Researcher: The target is thioredoxin, a small redox protein. The site spans loops, a strand and neighbouring helices, and the binder is an antibody Fv.

Target: MMVNEIKNSQQFEQQVLNSANPVFVDFWAECCGPCRSVSPVVEELSTEYDGKVDFVKINVDENGELAQKYSVFSIPTITIFKNGEVVSQKVGASTKESFKTMIDSALS

Starting design: VH: QVQLVQSGAEVRKPGASTKVSCKASGYTFTDAYYHWVRQAPGQGLEWMGIIEPKNGRTTYAQKLQGRVTMTRDTSTSTVYMELSSLRSEDTAVYYCARGLDDGRSNGYALGYWGQGTLVTVSS VL: QSVLTQPSSVSGTPGQRVTISCSGSSSNIRFNDVNWYQQLPGTAPKLLIYGDKRPSSGVPDRFSGSKSGTSASLAISGLQSEDEADYYCAAYDALSQGLVFGGGTKLTVL

A model of the two together, with the target as the first chain:
Amino acid sequence: MMVNEIKNSQQFEQQVLNSANPVFVDFWAECCGPCRSVSPVVEELSTEYDGKVDFVKINVDENGELAQKYSVFSIPTITIFKNGEVVSQKVGASTKESFKTMIDSALS
Amino acid sequence: QVQLVQSGAEVRKPGASTKVSCKASGYTFTDAYYHWVRQAPGQGLEWMGIIEPKNGRTTYAQKLQGRVTMTRDTSTSTVYMELSSLRSEDTAVYYCARGLDDGRSNGYALGYWGQGTLVTVSS
Amino acid sequence: QSVLTQPSSVSGTPGQRVTISCSGSSSNIRFNDVNWYQQLPGTAPKLLIYGDKRPSSGVPDRFSGSKSGTSASLAISGLQSEDEADYYCAAYDALSQGLVFGGGTKLTVL
Repeated sequence: MMVNEIKNSQQFEQQVLNSANPVFVDFWAECCGPCRSVSPVVEELSTEYDGKVDFVKINVDENGELAQKYSVFSIPTITIFKNGEVVSQKVGASTKESFKTMIDSALS
Repeated sequence: QVQLVQSGAEVRKPGASTKVSCKASGYTFTDAYYHWVRQAPGQGLEWMGIIEPKNGRTTYAQKLQGRVTMTRDTSTSTVYMELSSLRSEDTAVYYCARGLDDGRSNGYALGYWGQGTLVTVSS
Repeated sequence: QSVLTQPSSVSGTPGQRVTISCSGSSSNIRFNDVNWYQQLPGTAPKLLIYGDKRPSSGVPDRFSGSKSGTSASLAISGLQSEDEADYYCAAYDALSQGLVFGGGTKLTVL
């Protein structure tokens, strides 16, 4: 398991805001069809970028305050953090290639 | 099929507040995202914010933070936008809009629009 | 003063093809869908194109959208007098955490 689930704001601060690596955040929900097509892609990417980028997922139904703070009003939403700040955000599902471009842009 | 009907035009003085309503009919009210967009005379479109009626969550344009409040009443399928501390530059047509729900879009493609509400701020 | 830059006006004659550009950045157009709106005089905007290139319901095939990098384009082929309107691009912007519109382009059919 390369993708950690964030369950509260304390874990979010520790694993996302205070991370030394860029963090790829998957905002999702249980009853989201497009989220299920994205999850396998995120797992593949978490393996490919191991040690360079941290991968987490956040259930928006269980973390409504975080979802609201980061303007997550359509799922899935992918947000990349670097040094505790949002550097890119993709609203909606996308391809593995598009996500790789987002990640590589954050690493440069 | 989806219809958004807004309240009528208003005239307000500087410093007052205005509250515009938008009644939705057609598809399910709580399964959508609603936006407010305004347009000053002769100007372009300005996004004001978004509300999710299911849970009442909102995000507002940074420029309007502290002056705008968006609410909903699920029993009447109505969303509201309230703008306080009005200034003359708030004179605009205020539109409500609903995100397109066709399974291929996200909530930021504004597929359905109300007729607009002119709010005039004058002394 | 928009985050997305459009030309203020474009003109063409009936039957011609015209394009309207929309220039943005990595915080919006590069990674997020571009939507296009048509606004006829005195009316509410109408969704024309969403998801960069998908036509909204009832939109003729002569309207098409495309995207490359941080720029998007709306093309109108077979230009008709009824196409005379204002056109806006829009996208989610990660830096402002909200929807942004281009400044709008007035299309004149000569």

Modeller: None of these antibodies has been made or assayed; their structures and binding effects are predictions. Numbering is sequential along each chain, and residues not marked VH or VL are thioredoxin's.

Initially, VH Tyr33, Ile50, Glu52, Arg57 and Thr59 surround target Phe73. VL Asn32 and Tyr92 hydrogen-bond to the target's Gln89–Val91 strand, and VL Asp33 forms a salt bridge with Lys90. Each mutant is compared with its parent, the best design so far.

Researcher: What happens with valine in place of VH Arg57 and arginine in place of VL Gln97?

Modeller: Predicted affinity falls sharply. In the parent, VH Arg57 lies against Gly64, Gln68 and Phe73, and the VL Gln97 backbone hydrogen-bonds to Ser71. The mutant cannot be placed reliably, leaving the cause unclear.

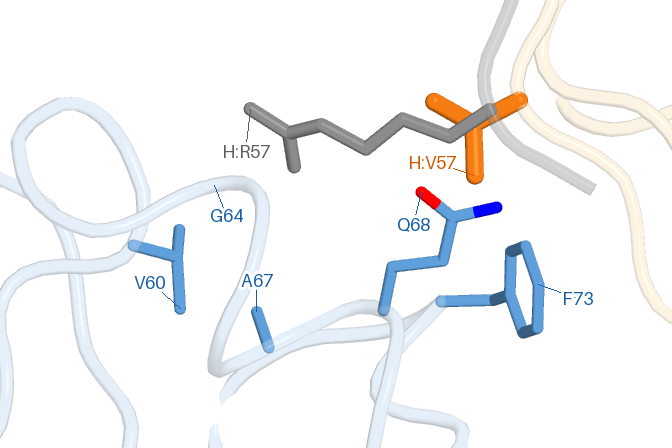
Valine (orange) in place of VH Arg57 (gray), near target Gly64, Gln68 and Phe73 (blue). Here and below, any dashes link polar atoms that lie close in one sampled model; the discussion ignores those that don't recur across predictions.

Researcher: And that valine with aspartate in place of VH Glu52?

Modeller: This pair is also predicted to weaken binding greatly. Both mutations shorten side chains touching Phe73, which might loosen its enclosure, but no dependable complex emerges.

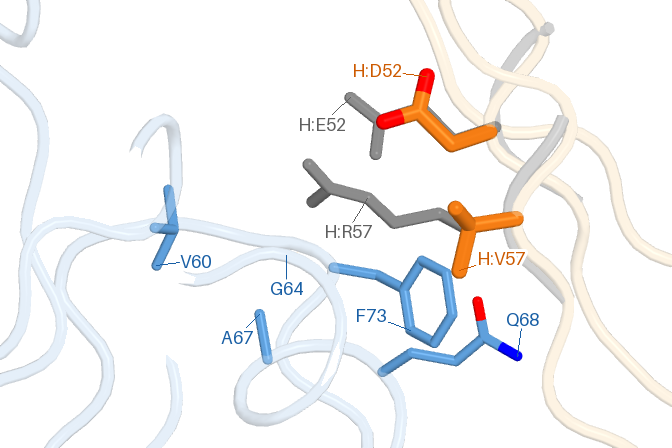
VH Val57 and Asp52 overlaid on the parent's pose, near target Gln68 and Phe73.

Researcher: What about threonine in place of VH Tyr33 and glutamine in place of VL Asn32?

Modeller: Computed affinity drops steeply, and the binding geometry is uncertain. Threonine removes a ring that meets Phe73 and Ser74, while glutamine may misplace the amide that bonds to the Gln89 and Val91 backbones.

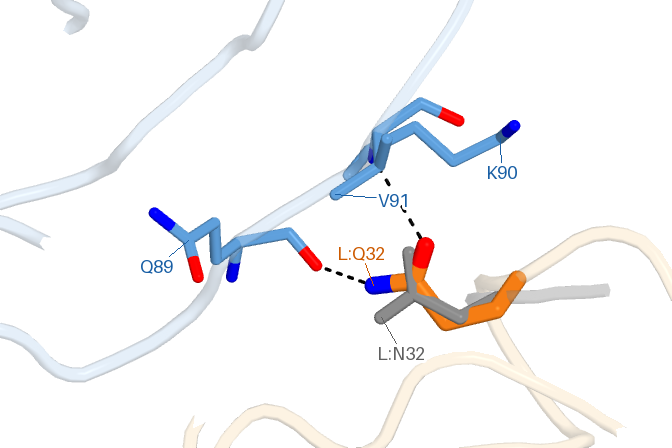
Glutamine in place of VL Asn32, beside target Gln89, Lys90 and Val91.

Researcher: Suppose alanine in place of VH Gly107 joins the earlier VH Val57 and VL Arg97 mutations?

Modeller: Predicted affinity rises, and all three carry forward. VH Ala107 rests against Ser74, which glycine only grazes. VH Val57 retains Gln68 and Phe73, while VL Arg97 touches Ser71 and hydrogen-bonds to the Lys69 backbone. VH Tyr33 leaves Ser74, but VH Arg104 and Ser105 gain hydrogen bonds to target Ser74 and Ile75, respectively.

Only alanine distinguishes this from the first mutant, so it makes the difference in this combination. Its methyl group may fill a gap and steady the loop.

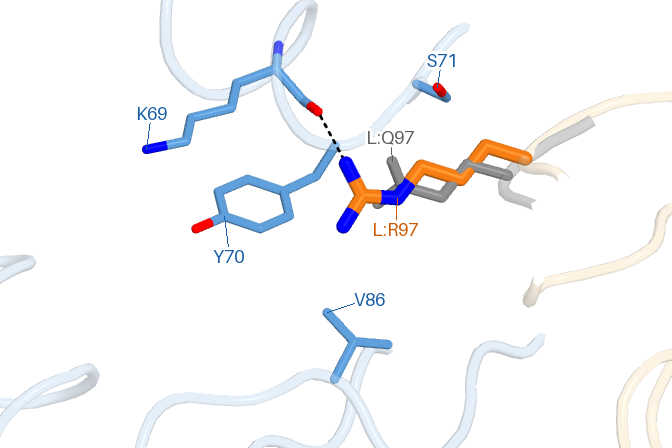
Arginine in place of VL Gln97, near target Lys69, Tyr70 and Ser71.

Researcher: On that parent, what of aspartate in place of VH Glu52 and glutamate in place of VH Asp102?

Modeller: They are predicted to strengthen binding, and both stay. The contacts do not explain why: VH Asp52 still touches Phe73, and VH position 102 has no stable target contact either way.

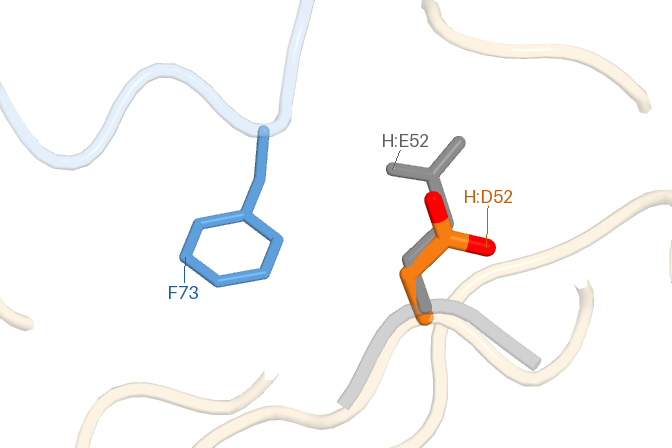
Aspartate in place of VH Glu52, beside target Phe73.

Researcher: How about glutamate in place of both VH Tyr33 and VH Tyr108, with tyrosine in place of VH Ser105?

Modeller: Modelled binding is much weaker. VH Glu33 loses tyrosine's backbone hydrogen bond and most of its packing with Phe73, and VH Asp52, Val57 and Thr59 also leave that ring. VH Tyr105 trades an Ile75 hydrogen bond for contact with Pro34, while VH Glu108 bonds to Ser74. Poorer cover for hydrophobic Phe73 plausibly outweighs the gains.

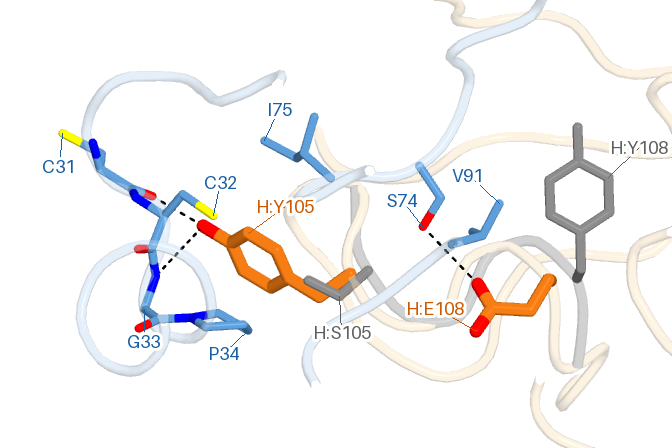
VH Tyr105 and Glu108, near target Pro34, Ser74, Ile75 and Val91.

Researcher: Take glutamate in place of VH Ser105, aspartate in place of VH Tyr108, isoleucine in place of VL Asn32 and valine in place of VL Ala94.

Modeller: Predicted affinity falls a long way, with no trustworthy arrangement to inspect. Isoleucine cannot reproduce asparagine's hydrogen bonds to the strand, and aspartate seems a poor substitute for a ring against Val91, though neither effect is isolated.

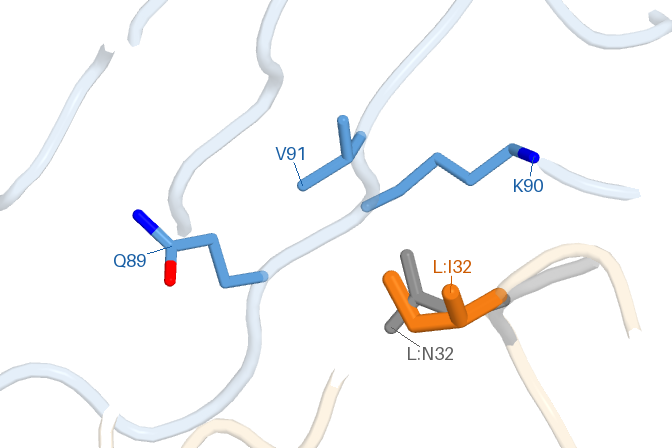
VL Ile32 overlaid on the parent's pose, beside target Gln89, Lys90 and Val91.

Researcher: What about valine in place of VH Asp52, phenylalanine in place of VH Val57 and histidine in place of VL Arg30?

Modeller: These are predicted to weaken binding substantially. VH Val52 still meets Phe73, but VH Phe57 exchanges that contact for Gly64, perhaps because it is too bulky there. VL position 30 remains peripheral. Such modest shifts only partly explain the loss.

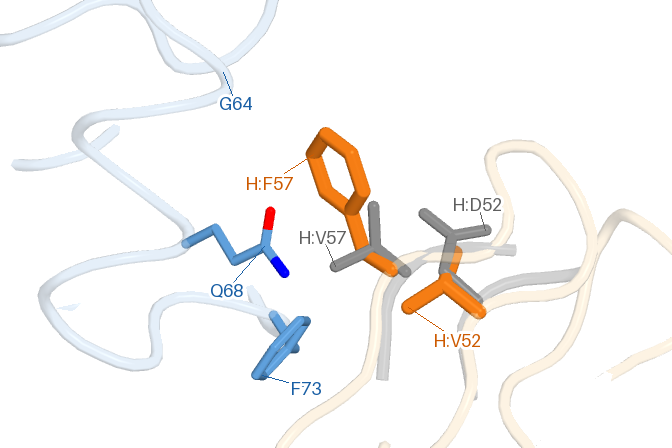
VH Phe57 and Val52, near target Gly64, Gln68 and Phe73.

Researcher: And isoleucine in place of VH Thr59, proline in place of VH Arg104, histidine in place of VL Tyr92 and glycine in place of VL Ala94?

Modeller: Expected affinity falls sharply. Proline preserves the backbone hydrogen bonds to Ser74 and Ile75 but loses arginine's salt bridge with Asp61. Both smaller VL residues give up packing against Gln89, and VH Ala107 leaves Ser74. Isoleucine's added Ser71 contact apparently cannot compensate.

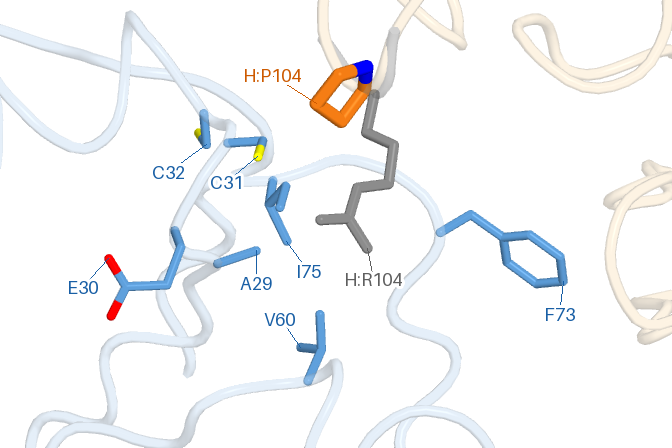
Proline in place of VH Arg104, near target Val60, Phe73 and Ile75.

Researcher: Consider lysine in place of VH Gly99, glutamate in place of VH Ser105, asparagine in place of VL Asp52 and lysine in place of VL Arg54.

Modeller: This set is predicted to strengthen binding and becomes the parent. VH Glu105 lies against Pro34 instead of bonding to the Ile75 backbone. VH Thr59 gains a hydrogen bond to Ser71, while VH Arg104 loses one to Ser74. The other three mutations make no persistent target contact but could act indirectly, so the credit belongs to the set.

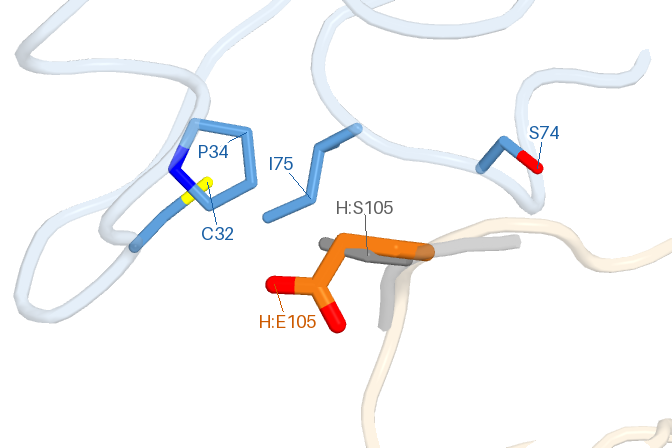
Glutamate in place of VH Ser105, near target Pro34 and Ile75.

Researcher: What follows from threonine in place of VH Tyr108, lysine in place of VL Arg30, asparagine in place of VL Tyr92 and tyrosine in place of VL Arg97?

Modeller: A large fall in predicted affinity. VH Thr108 shifts from Val91 to Phe73, which VH Asp52 and VH Val57 release. VL Asn92 keeps its Gln89 hydrogen bond without the accompanying packing, and VL Tyr97 reaches Val86 but loses the Lys69 bond. Removing both tyrosines from the strand may unsettle the interface.

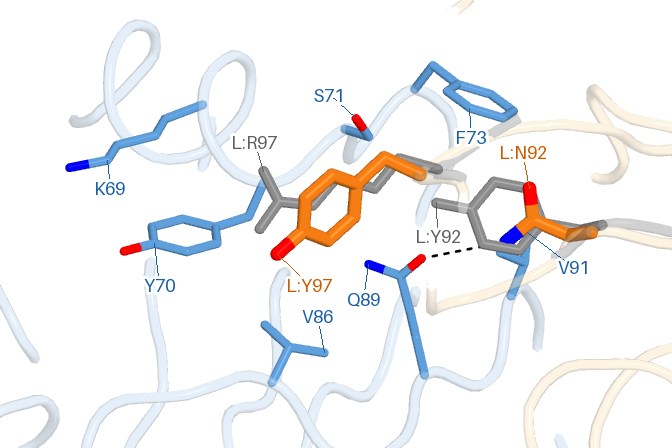
VL Tyr97 and Asn92, near target Lys69, Ser71, Gln89 and Val91.

Researcher: How about arginine in place of VH Tyr33, glutamine in place of VH Asn106 and serine in place of VL Asn32?

Modeller: Binding is predicted to weaken greatly, and no convincing complex forms. VH Asn106 only brushes Ser74 in the parent, so likelier causes are losing the ring beside Phe73 or serine falling short of the strand backbone.

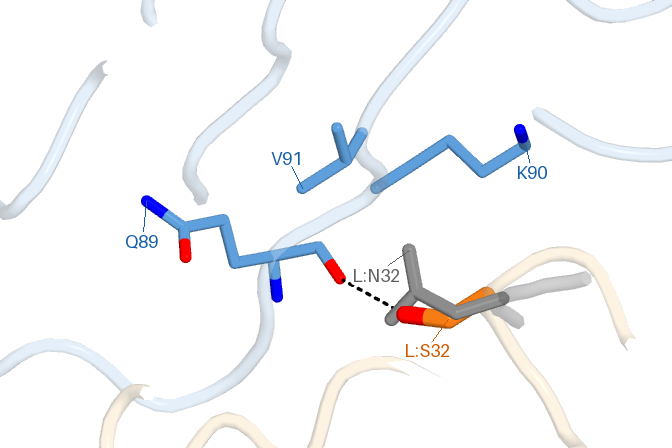
Serine in place of VL Asn32, beside target Gln89, Lys90 and Val91.

Researcher: And within VH, arginine in place of Tyr33, lysine in place of both Arg104 and Tyr108, and glycine in place of Ala107?

Modeller: Computed affinity again drops steeply, without a reliable placement. The mutant sheds rings that meet Phe73 and Val91, plus the helpful methyl beside Ser74. Lysine keeps arginine's charge but may not match its geometry at Asp61.

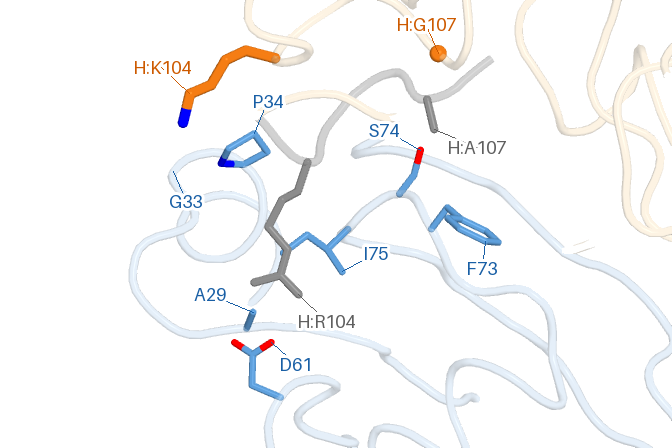
VH Lys104 and Gly107 overlaid on the parent's pose, near target Asp61, Ser74 and Ile75.

Researcher: What of leucine in place of VH Arg104, phenylalanine in place of VL Asn32 and histidine in place of VL Tyr92?

Modeller: Predicted binding is far weaker, and the orientation is unresolved. Leucine cannot form the Asp61 salt bridge, nor can phenylalanine's side chain hydrogen-bond to the strand, so lost polar pairing is a reasonable suspicion.

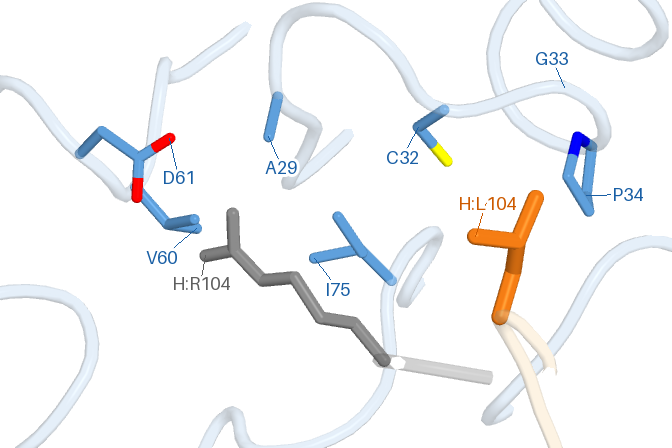
VH Leu104 overlaid on the parent's pose, near target Asp61 and Ile75.

Researcher: And isoleucine in place of VH Thr58 with valine in place of VH Ala107?

Modeller: Predicted affinity falls, though less severely. VH position 58 stays marginal. VH Val107 still touches Phe73 and Ser74 but loses its backbone hydrogen bond to Ser74, suggesting that branching crowds the loop.

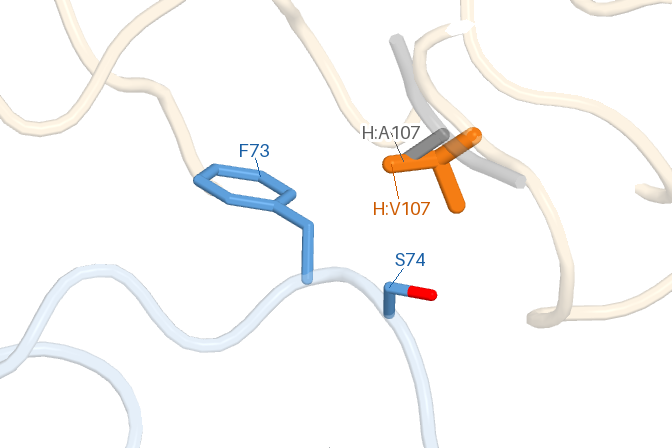
Valine in place of VH Ala107, beside target Phe73 and Ser74.

Researcher: What about phenylalanine in place of VH Thr59, with valine in place of both VH Glu105 and VH Tyr108?

Modeller: They are predicted to weaken binding. VH Phe59 adds contacts with Gln68 and Val72 but forfeits the Ser71 hydrogen bond. VH Val105 retains Pro34, while VH Val108 moves from Val91 to Phe73. Phe73 gains neighbours yet loses VH Tyr33 and VH Asp52, apparently a poor exchange.

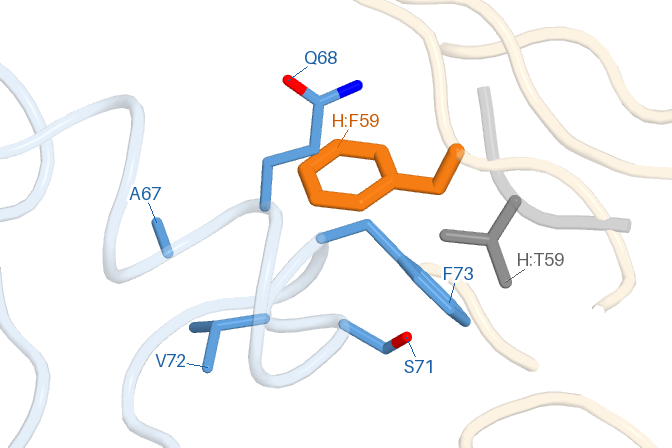
Phenylalanine in place of VH Thr59, near target Gln68, Ser71, Val72 and Phe73.

Researcher: Which design comes out best overall?

Modeller: The one carrying VH Asp52, Val57, Lys99, Glu102, Glu105 and Ala107, with VL Asn52, Lys54 and Arg97. Its interface is confidently modelled, and its predicted binding is far stronger than the starting design's.

Final design: VH: QVQLVQSGAEVRKPGASTKVSCKASGYTFTDAYYHWVRQAPGQGLEWMGIIDPKNGVTTYAQKLQGRVTMTRDTSTSTVYMELSSLRSEDTAVYYCARKLDEGRENAYALGYWGQGTLVTVSS VL: QSVLTQPSSVSGTPGQRVTISCSGSSSNIRFNDVNWYQQLPGTAPKLLIYGNKKPSSGVPDRFSGSKSGTSASLAISGLQSEDEADYYCAAYDALSRGLVFGGGTKLTVL

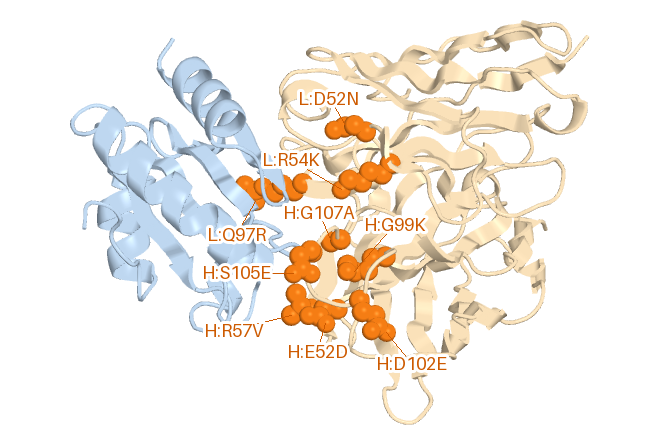
The final complex, with thioredoxin pale blue, the antibody pale orange and mutated side chains as orange spheres.

Researcher: So what does this target want from a binder?

Modeller: The predictions favor enclosing Phe73 with aromatic VH Tyr33 and compact VH Ile50, Asp52, Val57 and Thr59, the last also bonding to target Ser71. The clearest preference is for a small methyl, VH Ala107, beside Ser74. They also favor positive VH Arg104 opposite Asp61, and VL Arg97 reaching the Lys69 backbone. Along the strand, they favor VL Asn32's amide for hydrogen bonding, with the rings of VL Tyr92 and VH Tyr108 against Val91.

They argue against replacing those tyrosines with small or charged residues, sacrificing the amide or Asp61 salt bridge, and adding bulk at VH positions 57, 59 or 107. Because the mutations come in groups, most single-position preferences remain inferences.